The target is ferrous iron transport protein A, from bacteria.

Target sequence: MLRPLSDLKSGERGIVRELQGGRRLAARLAGLGLTPGALVGVVHNYGRGPLTVAVLHTRVALGLGQAARVLVETTEAER

Starting antibody heavy (HC) and light (LC) variable domains, each numbered sequentially: VH: QVQLVQSGAEVKKPGSSVKVSCKASGDTIRRLVFSWVRQAPGQGLEWMGGIVPLFDVANYAPKFQDTVTITADKSTNTVYMEMRSLRSEDTAVYYCASLDWERFESSPFDPWGQGTLVTVSS VL: QSALTQPASVSGSPGQSITISCTGTSSNIGGGNSVSWYQQHPGKAPKLMIFDVSKRPSGVSNRFSGSKSGNTASLTISGLQVEDEADYYCSSGDVAQNAYVFGGGTKLTVL

All structures and mutation effects here come from computational prediction, not from measurement.

The first candidate, HC S107N with LC Y100V, comes out behind the starting design in the prediction. Originally, the backbone of HC S107 hydrogen-bonds to the target's H57, while LC Y100 lies against target L56 and H57. The variant has no reliable pose, but valine plausibly lacks the reach of the tyrosine ring. The starting design remains the baseline.

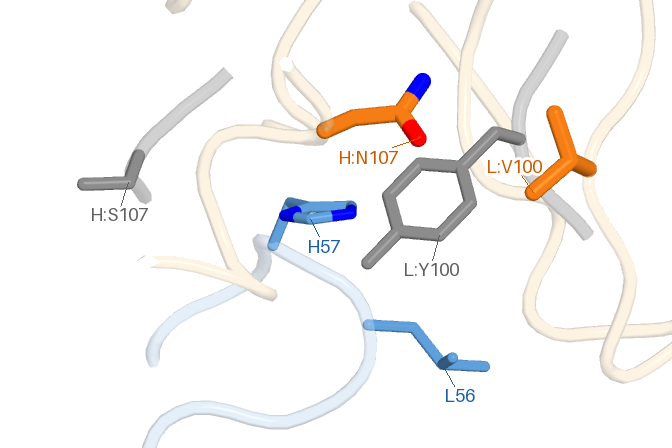
LC Y100V and HC S107N near target L56 and H57, with old side chains in gray, new ones in orange and target residues in blue. These views use one predicted model apiece and draw its polar contacts as dashes; a bond that most other predictions lack is treated as absent in the text.

With HC F104Y and LC Y100L, the modelled interaction gets weaker. HC F104 normally rests on target R13 and G41, and tyrosine adds a hydroxyl that would need room and a partner. Leucine keeps LC 100 hydrophobic but gives up its flat ring. The model cannot place this candidate with confidence, and either change could be responsible.

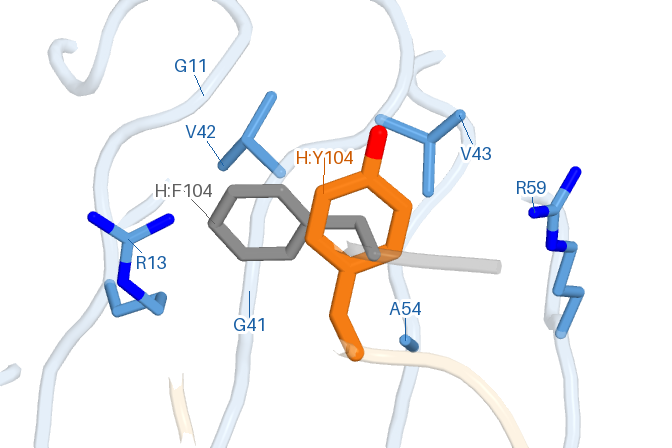
HC F104Y with target R13, G41 and their neighbors.

HC R31W/F104H/S106L plus LC S34Y is a predicted loss. HC R31 and HC S106 only graze the target, but HC F104 provides packing, and LC S34 nestles against target H57, backbone bonded to backbone. Bulkier residues may crowd this close approach, though no dependable pose emerges to show it.

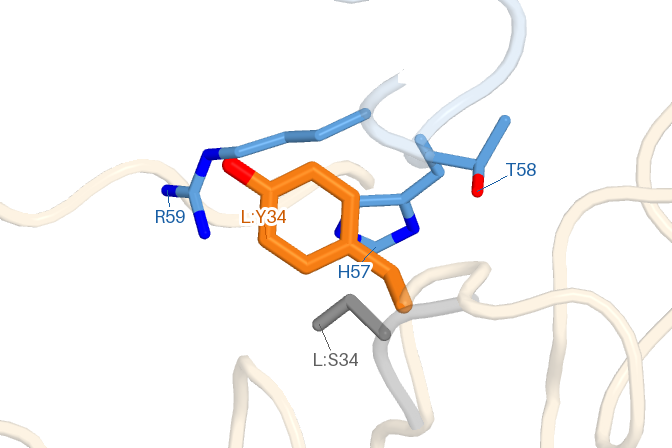
LC S34Y, laid onto the baseline pose, beside target H57, T58 and R59.

Combining HC L54I with LC N33A makes the modelled interaction stronger. Isoleucine touches target T75 just as leucine did, and alanine stays against target T58 while giving up the asparagine's hydrogen bond. HC P108 now meets target H57, and HC S107 loses its bond to that residue. These contacts do not readily explain the gain, but they suggest that the hydrogen bond to T58 is dispensable. This becomes the baseline.

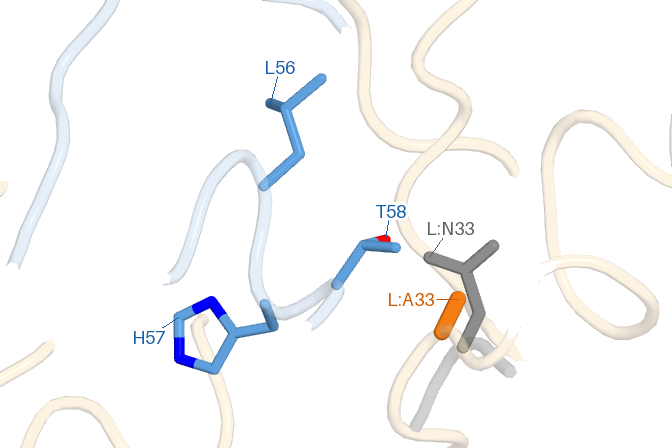
LC N33A next to target L56, H57 and T58.

HC F55Y together with LC G93S is computed to be strongly unfavorable. HC F55 sits among target G14, I15, E73, T74 and T75, where an extra hydroxyl may not fit. LC G93 only brushes target L56 and T58, and may be useful for its small size. Without a trustworthy pose, both ideas remain inferences.

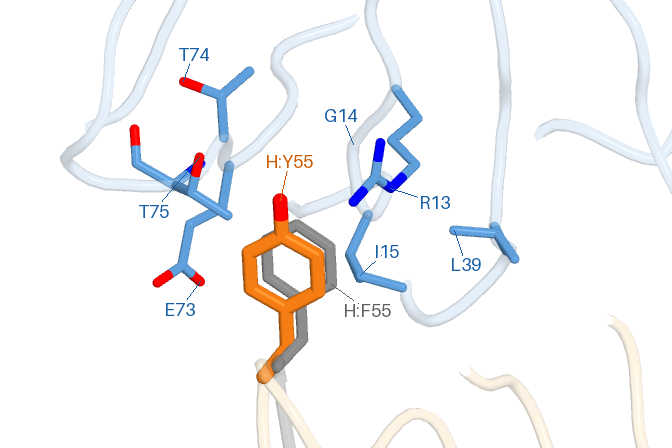
HC F55Y, overlaid on the baseline pose, among target G14, I15 and E73 to T75.

The pairing of HC I54N and LC V95F falls far behind in the prediction. Asparagine puts a polar amide where isoleucine lay on target T75, and phenylalanine brings a large ring to the spot where valine fitted against target L32, G33 and T58. Lost hydrophobic contact and crowding are both possible, as the binder's placement is now uncertain.

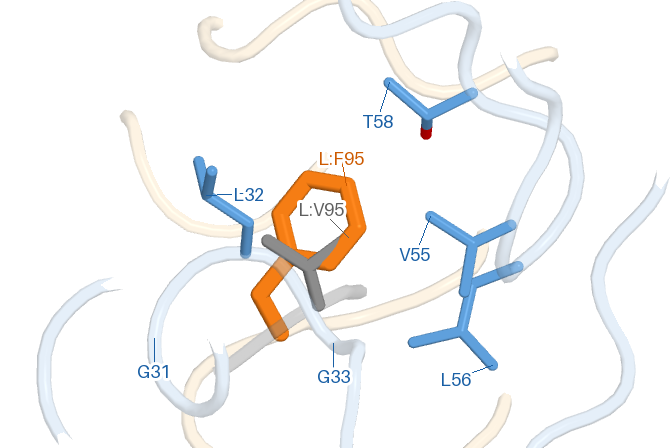
LC V95F near target L32, G33 and T58.

HC L99Y/W101I brings a large predicted gain. Tyrosine takes over the leucine's contact with target H57, offering a ring to the histidine. The tryptophan spread over target R13, L39, V40 and G41, whereas isoleucine keeps to R13 and L39 and adds a backbone hydrogen bond to R13. HC F104 picks up target G41, while HC S106 loses a backbone bond to H57. A smaller side chain may let the loop settle better, though the two mutations share the credit. Both join the baseline.

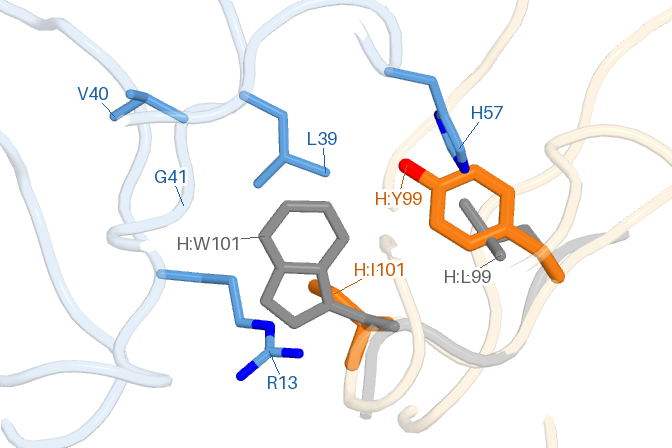
HC W101I and HC L99Y with target R13, L39, V40, G41 and H57.

For HC I101V with LC A99L, the modelled interaction gets much weaker. Valine still touches target R13 but loses both target L39 and the backbone hydrogen bond. LC 99 hardly reaches target L56 as either residue, and a new hydrogen bond from LC N98 to target T35 does not compensate. The likely lesson is that HC 101 needs enough length to span R13 and L39.

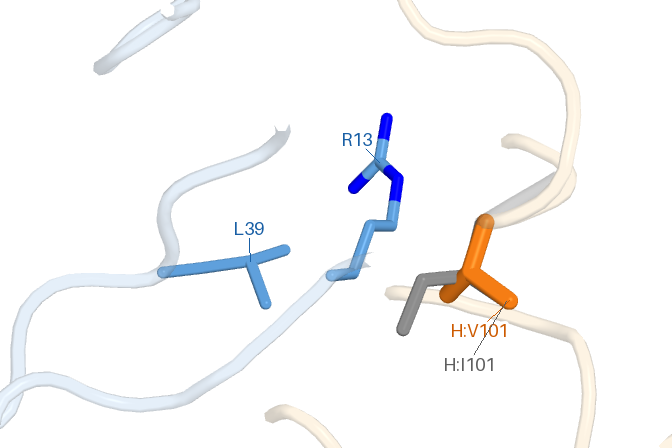
HC I101V beside target R13 and L39.

HC F55Y/E102R with LC V95E/A99S gives a large predicted loss and no credible pose. The arginine brings positive charge near target R13, and the glutamate puts a charge where valine touched target L32 and T58. Tyrosine again alters the ring lying on target I15, T74 and T75, while LC A99 had little contact to lose. Several of these could hurt, and none is tested alone.

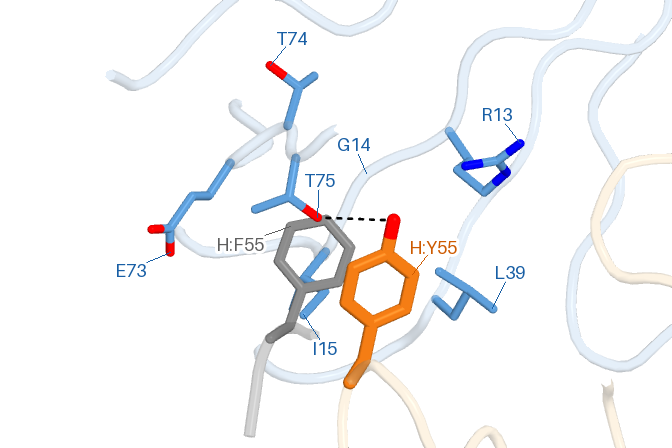
HC F55Y near target I15, T74 and T75.

Next, HC Y99L and LC G93W come out far behind in the prediction. The reversion removes the ring that meets target H57, and tryptophan adds great bulk where glycine skimmed target L56 and T58. The model finds no convincing arrangement, so the two effects cannot be separated.

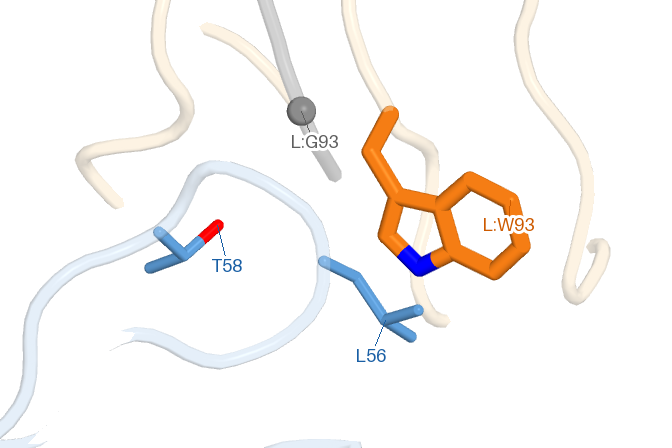
LC G93W next to target L56 and T58.

HC D100P/S107G/P108G with LC V95I is computed to be favorable. HC 100 makes no lasting target contact before or after, HC 107 still only grazes target H57, and HC 108 gives up its contact there. Yet HC Y99 gains a hydrogen bond to H57, and HC E105 now lies against target V43 and A54. Moving prolines and glycines changes the shapes a backbone can adopt, so the loop may be presenting its other side chains better. Meanwhile, LC 95 shifts from target L32 and T58 to L56. The whole set carries forward as the baseline.

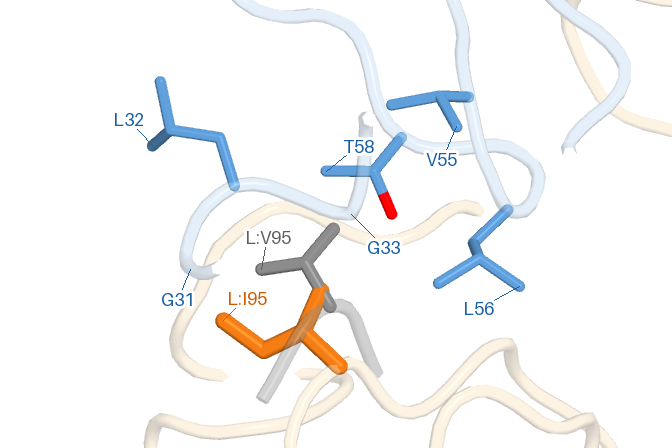
LC V95I among target L32, L56 and T58.

Introducing HC N59L/E105M weakens the modelled interaction. Leucine cannot make the asparagine's hydrogen bond to the backbone of target G37. Methionine still touches target V43 and R59, and bonds to R59 through its backbone, but loses target A54 and the glutamate's salt bridge to R59. HC S106 also loses its bond to target H57, although LC Y100 gains one. Trading matched polar groups for hydrophobic ones appears to be a poor exchange here.

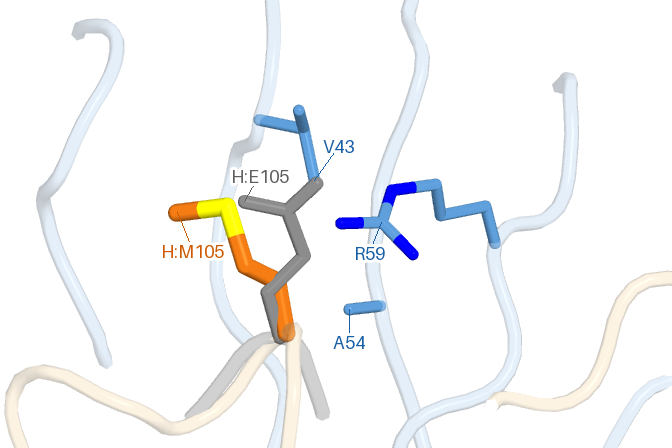
HC E105M with target V43, A54 and R59.

HC S106Y alongside LC G93R is strongly unfavorable in the prediction. In the baseline, HC S106 makes a backbone hydrogen bond to target H57, and LC G93 sits just within reach of target L56. Both replacements are far larger and may keep the loops from approaching, though the pose is too uncertain to tell.

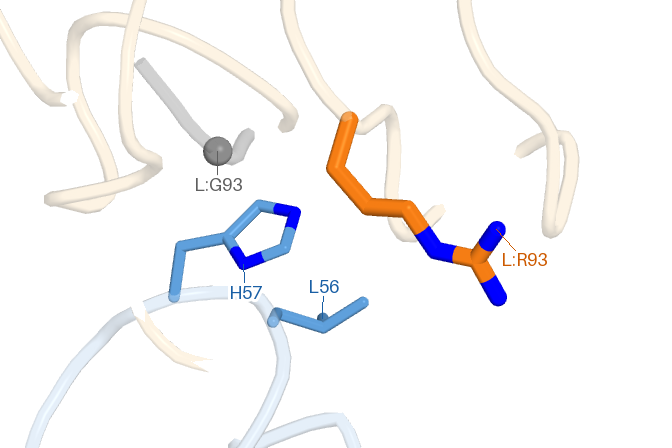
LC G93R near target L56 and H57.

A predicted loss follows from HC S106D/G107D. HC 106 keeps its backbone bond to target H57, the aspartate at HC 107 now presses on that histidine, and HC F104 and LC Y100 gain hydrogen bonds to it. However, HC E105 slips off target A54, and LC S34 loses its packing against H57. Adjacent negative charges may unsettle the loop, outweighing the added bonds.

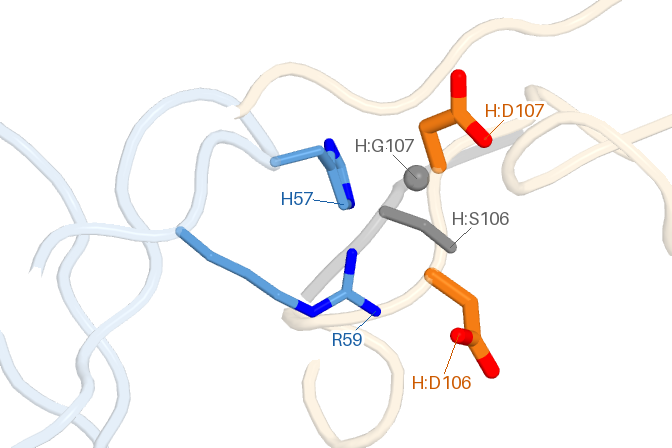
HC S106D/G107D beside target H57 and R59.

The candidate carrying HC E105Q and LC S34N/I95L/A99V comes out behind in the prediction. Glutamine replaces the salt bridge to target R59 with a neutral hydrogen bond and loses target A54. The asparagine at LC 34 keeps the hydrogen bonds to target H57 and adds one to R59, but no longer packs against the histidine, and HC S106 loses its bond there. Leucine at LC 95 reaches more widely, over target L32, V55, L56 and T58, while LC 99 stays marginal. As with methionine, removing the charge at HC 105 is a plausible cost.

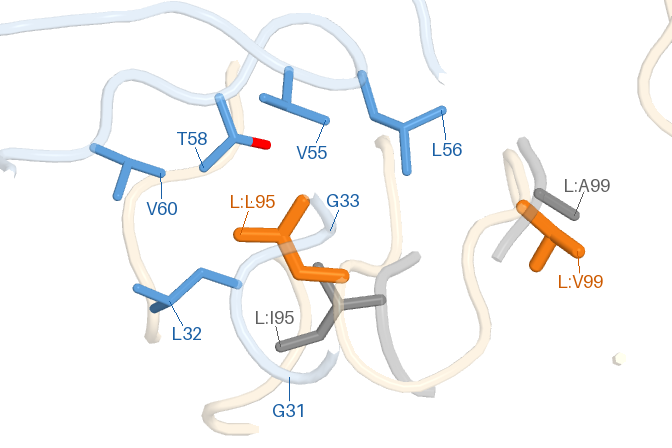
LC I95L/A99V near target L32, V55, L56 and T58.

With LC D52N/Y100T, the modelled interaction gets far weaker. LC D52 formed another salt bridge to target R59, and LC Y100 covered target L56 and H57. Neither replacement holds a steady contact. HC V52 also leaves target L39 and HC E105 stops packing on R59, while backbone bonds to H57 shift from HC S106 to HC F104 and HC G107. Losing a charge pair and a ring together seems to loosen the wider interface.

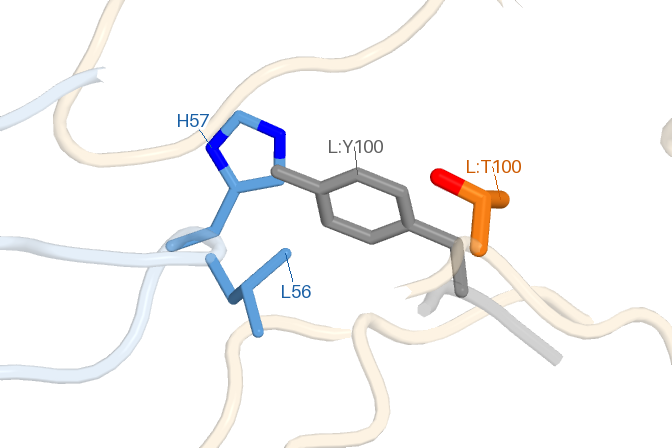
LC Y100T beside target L56 and H57.

HC V57I plus LC D52R produces a large predicted loss. Isoleucine enlarges a side chain already resting on target I15 and G37, and arginine turns the partner of target R59 into a like charge. Repulsion is the more obvious suspect, but there is no reliable pose to confirm it.

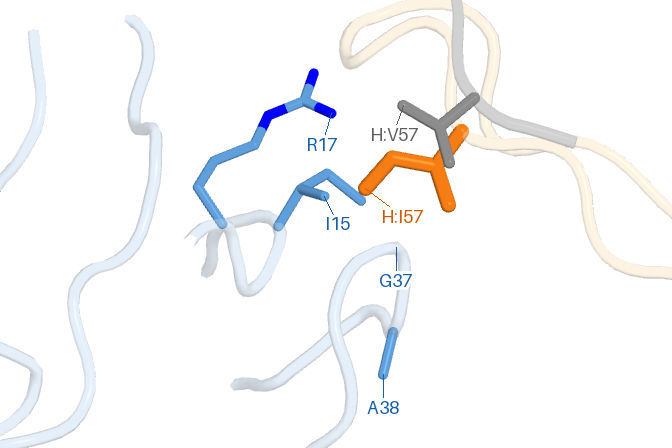
HC V57I, placed on the baseline pose, near target I15 and G37.

LC S34D/Y100Q is computed to be highly unfavorable. Aspartate keeps the backbone pairing and packing with target H57 but loses the serine's additional hydrogen bond to its backbone. Glutamine scarcely reaches H57 and leaves target L56. HC E105 also loses target A54, and a backbone bond to H57 passes from HC S106 to HC F104. The missing ring probably contributes, as every replacement of LC Y100 has accompanied a predicted loss.

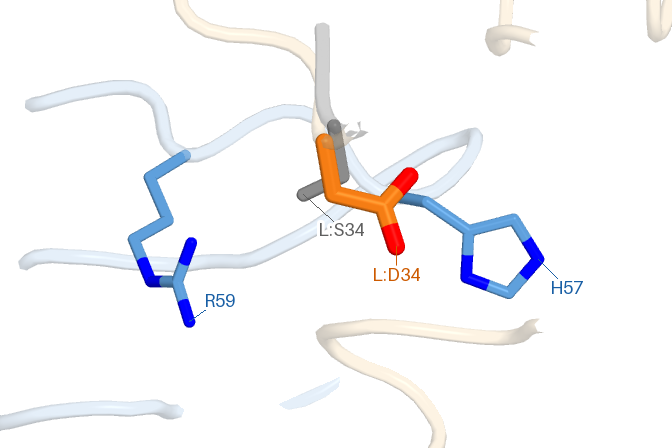
LC S34D with target H57 and R59.

The best design overall carries HC L54I/L99Y/D100P/W101I/S107G/P108G and LC N33A/V95I. It comes out far ahead of the start in the prediction, with a confidently modelled interface.

Its sequence: VH: QVQLVQSGAEVKKPGSSVKVSCKASGDTIRRLVFSWVRQAPGQGLEWMGGIVPIFDVANYAPKFQDTVTITADKSTNTVYMEMRSLRSEDTAVYYCASYPIERFESGGFDPWGQGTLVTVSS VL: QSALTQPASVSGSPGQSITISCTGTSSNIGGGASVSWYQQHPGKAPKLMIFDVSKRPSGVSNRFSGSKSGNTASLTISGLQVEDEADYYCSSGDIAQNAYVFGGGTKLTVL

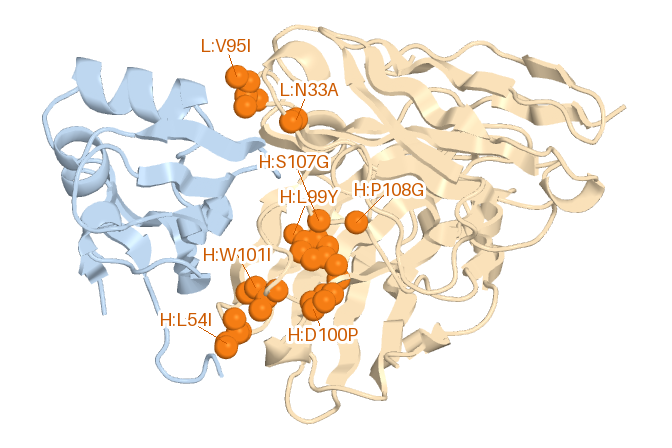
The final complex, with the target in pale blue, the binder in pale orange and side chains that differ from the start as orange spheres.

The predictions favor a binder that surrounds the target's L56, H57 and R59. H57 takes tyrosines at HC 99 and LC 100, plus backbone hydrogen bonds from the small serines at HC 106 and LC 34, while LC I95 adds hydrophobic contact with L56. R59 suits acidic partners at HC 105 and LC 52, even with LC K55 nearby.

Elsewhere, the favored contacts are mostly hydrophobic. HC I101 spans target R13 and L39, and HC F104 covers the surface around R13 and G41. HC V52, I54, F55 and V57 lie across the patch formed by target L39, I15 and T75, with HC N59 bonding to the backbone of target G37.

Most mutations come in groups, so single-position advice is tentative. Still, the predictions argue against neutralizing or reversing the partners of R59, removing the ring at LC 100, shortening HC I101, replacing HC F55 or HC F104, and enlarging LC G93 or HC S106. Extra hydrogen bonds alone do not ensure a predicted gain, and they seem a poor trade for these close fits and charge pairs.